How can an antibody grip a surface where oily side chains lie among charged ones? The site on TsaE, a tRNA threonylcarbamoyladenosine biosynthesis protein from Bacteroidota, poses this problem. Its helices and loops mix leucines and aromatic rings with acids, a lysine and a glutamine, and polar groups are costly to take out of water unless they find new partners.

Target: MQIEIKKLETIQPAAREFIDQMGDRTVFAFYGGMGAGKTTFIKAVCKELGVTETVASPTFAIINEYKGGNGEPIYHFDFYRIHKLEEVFDFGYEDYLYSGHTCFIEWPELVEQILPENTVKLSIRETGDGSRIIESIS

Starting antibody Fv: VH: QITLKESGPTLVKPTQTLTLTCTVSGFSLTSYGVNWIRQPPGKALEWLGVIYSKDIKFYNAAFMSRLTITKDNSKNQVVLTMNNMDPVDTATYYCARDGDDTVPYVFGYWGQGTLVTVSS VL: DIQMTQSPSSLSASVGDRVTITCKASQDIYEFLAWYQQKPGKAPKLLIYDATKLQTGVPDRFSGSGYGTDFTFTISSLQPEDIATYFCQQGLTLPPTFGQGTKLEIK

Predicted starting complex, target first:
């Protein structure tokens, strides 16, 4: 999978392309640092999936749940602020990651050992001309 | 007051099994994980593995085949078992806990360490 | 595994000098870098986490900077008690990995 976002105005076409390439896969892990555009892209994808709620990074809550246009839940994780891995075990992460519902994960690096084997791993990076590239790591 | 202390044999023969005990105080093993980290003389620290409060364990792949970490919450003890010791395993062995308000995998509390020599 | 490379391997400086040690990660670790001090025969002592944050009780002459792959540890004015070996460590992913250390001596 490789998707280019040439400028912010083209993010919705890029989100549609991402959705066309999701297939039956449900767990998507977005690697990349602060300001790489992960949350912004996840918002765009959620919008194309019919989410009407405000999509924001769940950094302190670890997880937000949205309702997609088809009535199915969409789970949005951000592991940035965890202090110890017990926090992840305590909220019962398996019930979400193994639910069969769509999961978008920010900061998967911090919890890589608990990700499902079939997780789609993606990087988002800025290029020299200010565009963004989203591509498969593995 | 948070403390960790390693205990066990200081001399082991090649092929023998090493067993080290980390005794903790000032925190509960039901709330915090404990890590094992070693330092060969004059070399970098090497992380061996961790046991978390819910008995979830992760091991460094380089040692995974001969490494076991267990604990007894009521005794405040974490036990490292390392099979088939070799002279290259000569090191100071530490147990360690994450720091308060740090991120995962950053170690704010260390035991004093115990030197284990592997020789004939 | 993420390799951590320190420079220099050893350093001599005078009391009052500004000391700088560098650490390079083999891949992007963002801010997830720690610095430790280790004196002979002692366990490591955590000085800095998240590249720049001082651990409680650490003197403010110690500081850290950097993001991504290139990090710097600084002692603003070297004191006699600062003789030690200093290590960087990435705390992003398992296994956490350590630099080989920089031995600091006083001239």
């Amino acid at each position: 999978m490789q998707i280019e976002i040439k400028k912010l105005e083209t993010i919705q076409p890029a989100a549609r392309e991402f959705i066309d390439q999701m297939g039956d896969r449900t767990v998507f892990a977005f690697y990349g640092g602060m300001g790489a555009g992960k949350t912004t892209f996840i918002k765009a994808v959620c919008k194309e999936l019919g989410v009407t709620e405000t999509v924001a990074s769940p950094t302190f809550a670890i997880i937000n749940e949205y309702k997609g246009g088809n009535g199915e839940p969409i789970y949005h994780f951000d592991f940035y602020r965890i202090h110890k891995l017990e926090e992840v075990f305590d909220f019962g992460y398996e019930d979400y990651l193994y639910s069969g519902h769509t999961c978008f994960i920010e900061w998967p690096e911090l919890v890589e050992q608990i990700l499902p084997e079939n997780t789609v791993k993606l990087s988002i990076r800025e290029t020299g001309d200010g565009s963004r590239i989203i591509e498969s790591i593995s | 007051q948070i403390t960790l202390k390693e205990s066990g044999p200081t001399l082991v023969k090649p092929t023998q099994t090493l067993t080290l005990t980390c005794t903790v105080s000032g925190f509960s093993l039901t709330s915090y994980g404990v890590n094992w980290i070693r330092q060969p003389p004059g070399k970098a620290l090497e992380w061996l593995g961790v046991i978390y409060s819910k008995d979830i364990k992760f091991y460094n792949a380089a040692f995974m085949s001969r490494l076991t970490i267990t604990k007894d919450n009521s005794k405040n003890q974490v036990v490292l078992t390392m099979n088939n010791m070799d002279p290259v395993d000569t090191a100071t062995y530490y147990c360690a806990r994450d720091g308060d308000d740090t991120v995962p995998y950053v170690f704010g509390y260390w035991g004093q360490g115990t030197l284990v020599t592997v020789s004939s | 595994d993420i390799q951590m490379t320190q420079s220099p391997s050893s350093l001599s400086a005078s009391v009052g000098d500004r000391v700088t040690i560098t650490c390079k990660a083999s891949q992007d670790i963002y801010e997830f870098l720690a610095w430790y001090q280790q004196k002979p025969g002692k366990a490591p002592k955590l000085l800095i986490y998240d590249a720049t944050k001082l651990q409680t009780g650490v003197p403010d002459r110690f500081s850290g900077s950097g993001y991504g792959t290139d990090f710097t540890f600084t002692i603003s004015s070297l004191q006699p008690e600062d003789i030690a070996t200093y290590f960087c460590q990435q705390g992003l992913t398992l296994p956490p990995t350590f630099g080989q250390g920089t031995k600091l001596e006083i001239k």

All structures here are predictions, and every outcome is computed from them rather than measured. Numbering runs sequentially along each chain. Antibody residues are marked VH or VL, and unmarked residues belong to the target. Each mutant is built on and compared with the baseline, the best design so far.

## Mutant 1: VH Y105V

Q: VH Tyr105, in CDR-H3, hydrogen-bonds to Gln113 and the backbone of Leu110. What happens with valine there?

A: Computed binding goes down sharply, and the antibody can no longer be placed reliably on the target. Valine is short and has no hydroxyl, so the loss of both hydrogen bonds is a likely cause.

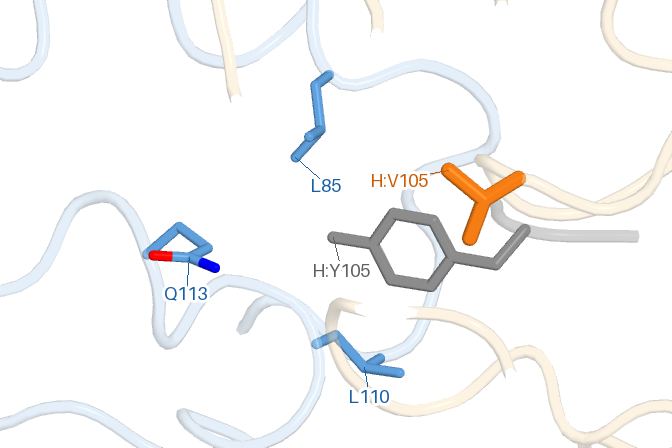
VH Y105V, with the old side chain in gray, the new one in orange, and target Leu85, Leu110 and Gln113 in blue. These views use one predicted model apiece and draw its polar contacts as dashes; the text follows the consensus of the predictions, so the two can differ.

## Mutant 2: VH P104T

Q: VH Pro104, also in CDR-H3, rests against Ile82, His83 and Lys84. How does threonine compare?

A: With threonine, computed binding goes down. The new residue touches Leu85 instead, and packing is lost elsewhere, including that of VH Tyr32 against Lys84. Proline's ring probably holds CDR-H3 in a shape that suits the target loop.

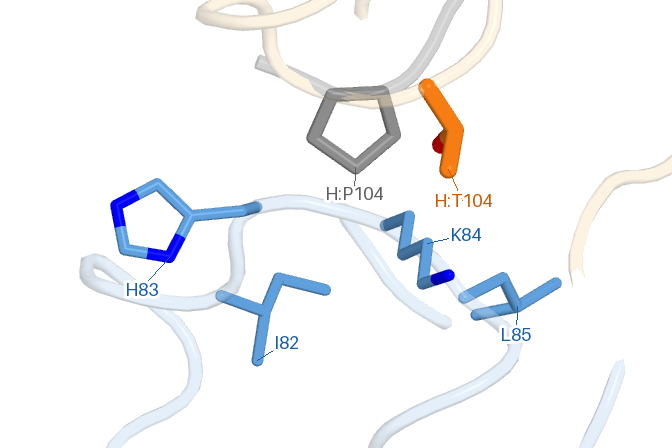
VH P104T beside target Ile82, His83, Lys84 and Leu85.

## Mutant 3: VH Y105M

Q: What if methionine replaces VH Tyr105, the hydrogen-bond partner of Leu110 and Gln113?

A: Computed binding goes far down, and the prediction yields no trustworthy arrangement of the complex. Methionine is longer than valine, which suggests that greasy reach alone cannot replace a ring tipped with a hydroxyl.

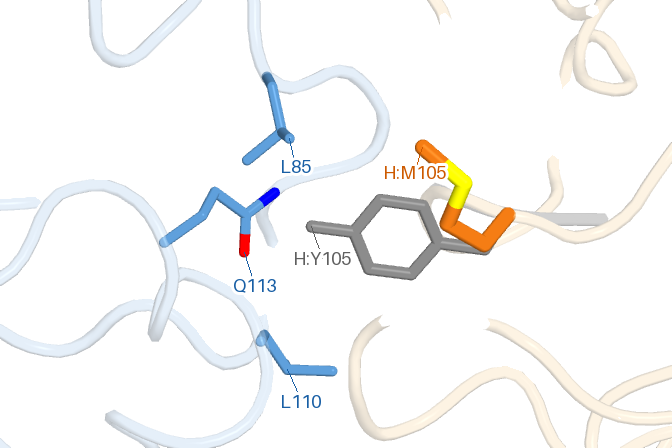
VH Y105M near target Leu85, Leu110 and Gln113.

## Mutant 4: VH V103G

Q: VH Val103, in CDR-H3, only grazes Ile82 and His83. What follows from removing its side chain?

A: Computed binding goes up, and this mutant becomes the baseline. Glycine makes equally faint contact, while VH Pro104 stops packing against His83. The contacts do not explain the gain, though glycine may let the loop adopt a less strained shape.

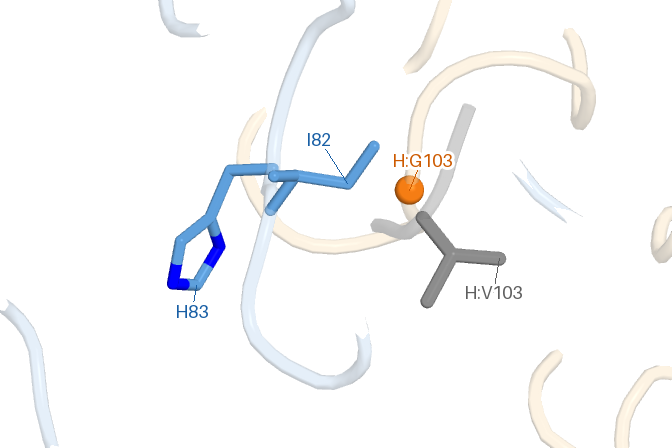
VH V103G next to target Ile82 and His83.

## Mutant 5: VH Y32E

Q: In CDR-H1, VH Tyr32 lies against Lys84. What does a swap to glutamate do?

A: It sends computed binding up and is carried forward. VH Glu32 forms a salt bridge with Lys84, as does VH Asp98. Pairing the lysine's positive charge apparently outweighs the costs: Lys84 now lies near the positive VH Arg97, and loses its packing with VH Pro104 and its hydrogen bond to the VH Ser31 backbone.

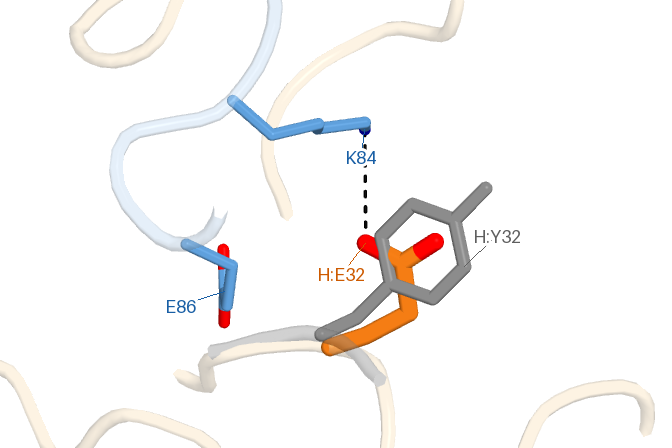
VH Y32E with target Lys84 and Glu86.

## Mutant 6: VH E32Q

Q: VH Glu32 now pairs with Lys84. How does glutamine, similar in shape but neutral, fare?

A: Computed binding goes down steeply. Glutamine merely brushes Lys84 and Glu86, and the salt bridge from VH Asp98 disappears too. Since size hardly changes, the negative charge is probably what makes glutamate useful here.

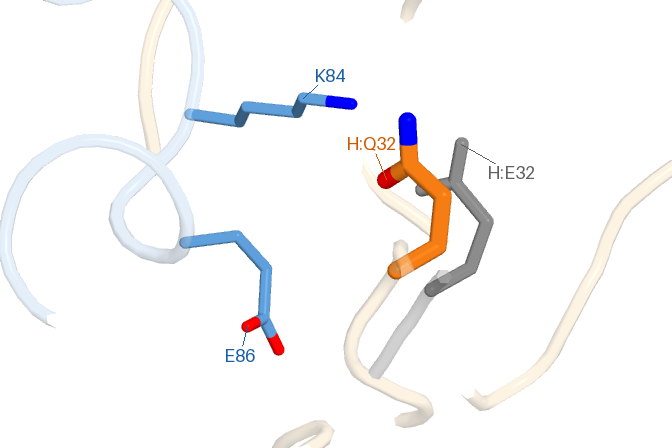
VH E32Q with target Lys84 and Glu86.

## Mutant 7: VH F58L

Q: In the baseline, VH Phe58 of CDR-H2 sits against Phe89 and Gln113. What is the effect of leucine?

A: The swap takes computed binding a long way down. Leucine keeps the Gln113 contact but misses Phe89. VH Tyr105 trades its packing against Leu110 for Leu85, and VH Asp98 parts from Lys84. The broad aromatic ring may help seat the surrounding interface.

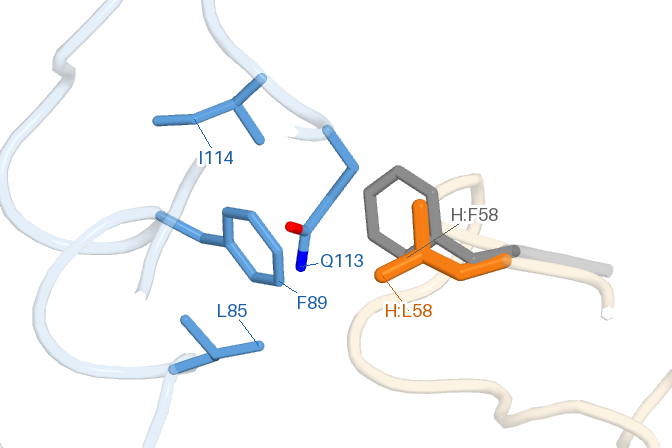
VH F58L among target Leu85, Phe89, Gln113 and Ile114.

## Mutant 8: VH G103L

Q: VH Gly103 scarcely reaches Ile82 and His83. What happens when it gains a leucine side chain?

A: Computed binding goes down by a wide margin. Leucine engages those residues no better, while VH Tyr105 loses its hydrogen bond to Leu110 and VH Asp98 its salt bridge. With valine also ranking below glycine, bulk here seems to disturb CDR-H3 without adding useful contact.

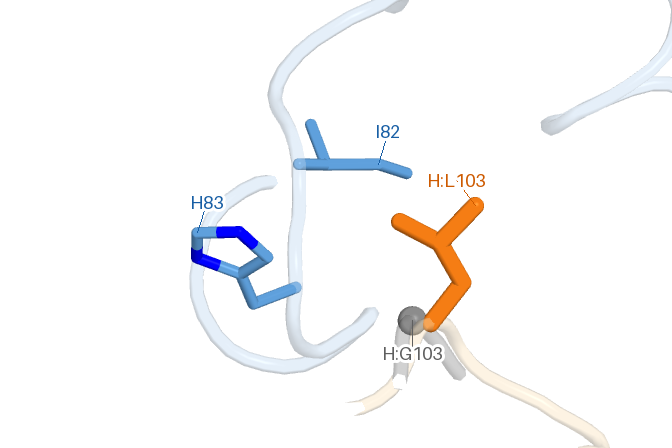
VH G103L next to target Ile82 and His83.

## Mutant 9: VL L94I

Q: VL Leu94, in CDR-L3, leans on Gln113. How does its isomer isoleucine compare?

A: Computed binding goes down markedly. Isoleucine still touches Gln113, but the hydrogen bond from VH Tyr105 to Leu110 and the salt bridge from VH Asp98 to Lys84 are lost. The local contact offers no explanation; branching nearer the backbone may shift how the antibody sits.

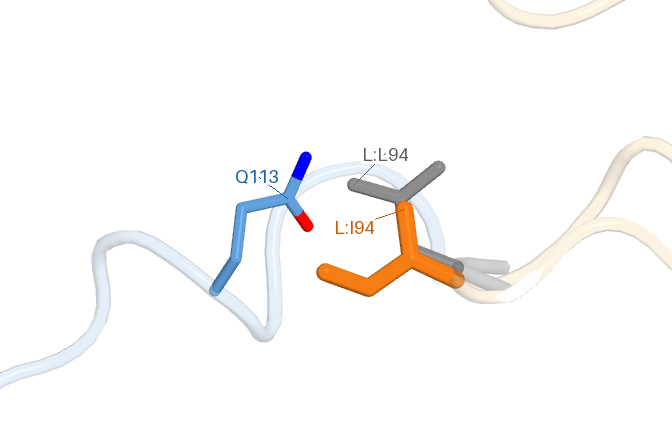
VL L94I beside target Gln113.

## Mutant 10: VH E32D/D98V

Q: VH Glu32 and VH Asp98 of CDR-H3 both form salt bridges with Lys84, and the latter also packs against it. What if the first shortens to aspartate and the second becomes valine?

A: Together the swaps move computed binding up, and both join the baseline. VH Asp32 keeps the salt bridge, whereas VH Val98 only skims His83 and Lys84. Lys84 regains its contacts with VH Ser31 and VH Pro104 and is no longer close to VH Arg97. Elsewhere, VH Phe58 leaves Phe89, and VL Tyr30 loses a hydrogen bond to the backbone of target Gly32. One well-placed acid may be enough for the lysine, but neither swap is tested alone, so neither can take the credit.

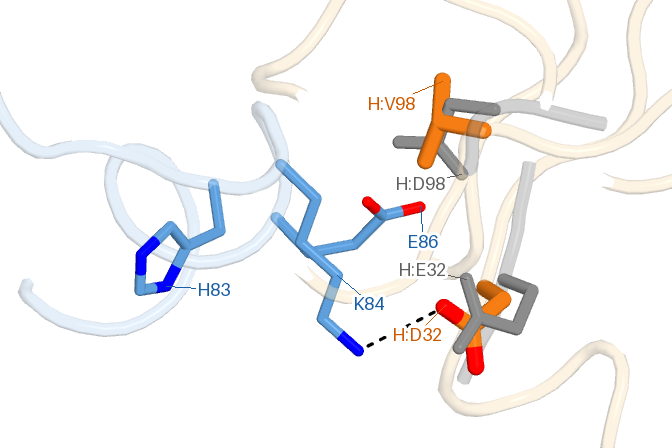
VH E32D/D98V with target His83, Lys84 and Glu86.

## Mutant 11: VH S53G

Q: VH Ser53, in CDR-H2, touches Glu86 and hydrogen-bonds to it through the backbone. What does glycine do here?

A: It brings computed binding down. Little contact with Glu86 remains, and neighboring VH Lys54 loses its salt bridge with Asp90. Glycine has the same backbone groups, but its flexibility may let them drift out of position.

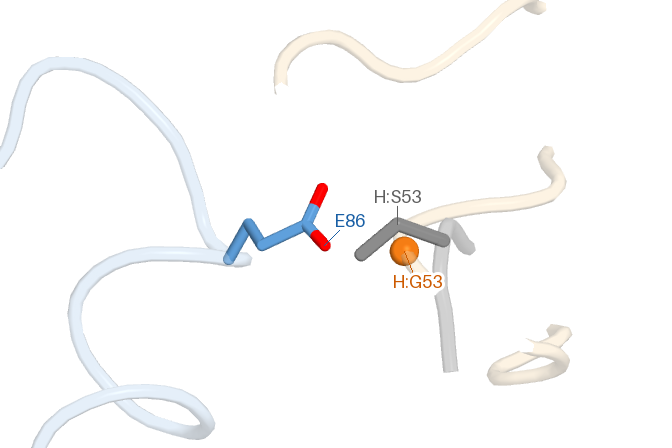
VH S53G beside target Glu86.

## Mutant 12: VH D101H

Q: VH Asp101, in CDR-H3, makes only glancing contact with His83. What comes of a swap to histidine?

A: Computed binding holds about level, and the baseline keeps aspartate. The histidine both packs against His83 and hydrogen-bonds to it. These contacts may only repay the cost of displacing water.

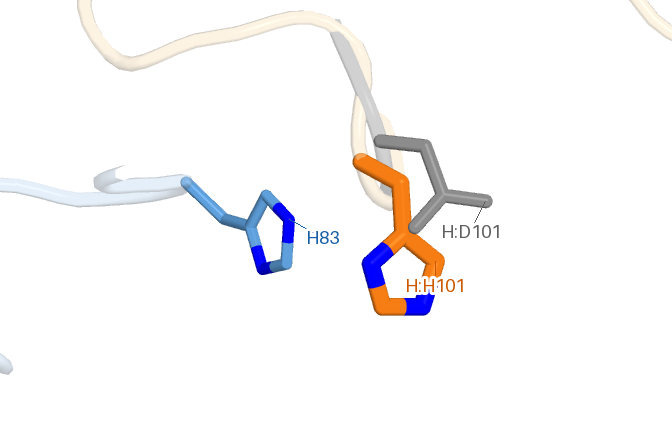
VH D101H beside target His83.

## Mutant 13: VL L92G

Q: VL Leu92, in CDR-L3, rests on Glu109 and Leu110. How does the design fare with glycine?

A: Computed binding goes down heavily. Glycine hardly reaches either residue, and the other contacts are unchanged. The likely cost is the lost nonpolar cover over this part of the helix.

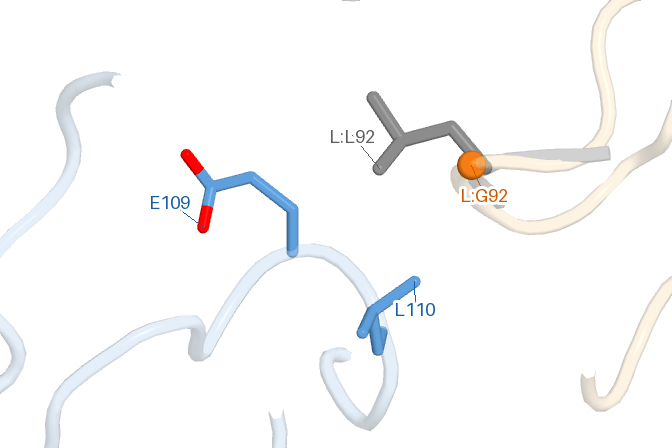
VL L92G near target Glu109 and Leu110.

## Mutant 14: VH Y105N

Q: VH Tyr105 packs against Leu110 and hydrogen-bonds to its backbone and to Gln113. What happens with asparagine, another polar residue?

A: Computed binding goes down, so tyrosine stays. Asparagine finds no stable contact with the target. VH Tyr52 picks up a hydrogen bond to Gln113, while VH Lys54 loses its bridge to Asp90. Alongside valine and methionine, tested on an earlier baseline, this suggests that the position needs tyrosine's combination of reach, ring and polar tip.

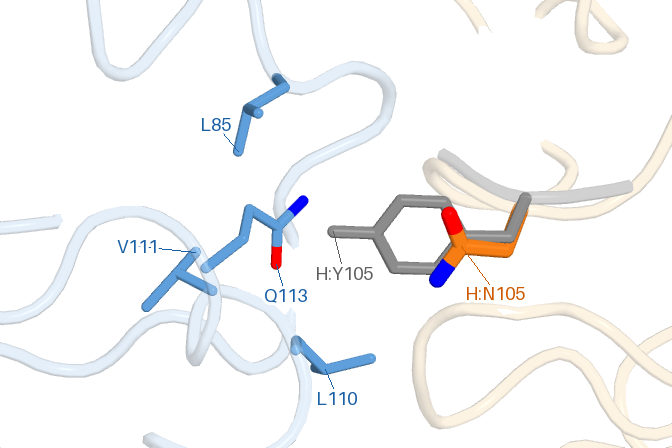
VH Y105N among target Leu85, Leu110, Val111 and Gln113.

## What the target favors

The best design is mutant 10, which differs from the start by VH Y32D/D98V/V103G and stands far above it in computed binding.

Best design: VH: QITLKESGPTLVKPTQTLTLTCTVSGFSLTSDGVNWIRQPPGKALEWLGVIYSKDIKFYNAAFMSRLTITKDNSKNQVVLTMNNMDPVDTATYYCARVGDDTGPYVFGYWGQGTLVTVSS VL: DIQMTQSPSSLSASVGDRVTITCKASQDIYEFLAWYQQKPGKAPKLLIYDATKLQTGVPDRFSGSGYGTDFTFTISSLQPEDIATYFCQQGLTLPPTFGQGTKLEIK

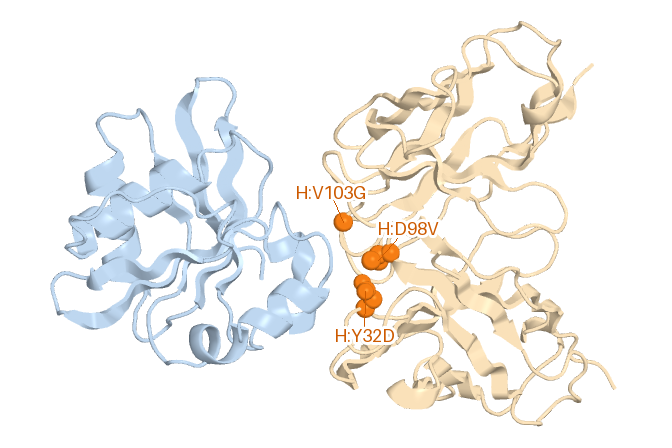
The whole final complex, with the target in pale blue, the antibody in pale orange and the side chains that differ from the start as orange spheres.

Around Lys84, the predictions favor an acid at VH 32, in the best design an aspartate accompanied by valine at VH 98. Next to Ile82 they prefer glycine at VH 103 and proline at VH 104, and at Glu86 they prefer serine to glycine at VH 53.

Along the helical stretch from Glu109 to Gln113, they favor tyrosine at VH 105, phenylalanine at VH 58 and leucines at VL 92 and VL 94. VH Tyr52, VL Tyr30 and VL Phe32 supply further aromatic packing in the model, although no swap tests them.

The changes to avoid, by these predictions, are neutralizing VH 32, adding bulk at VH 103, and shrinking or reshaping the side chains that meet that helical stretch, even by a swap as mild as leucine to isoleucine.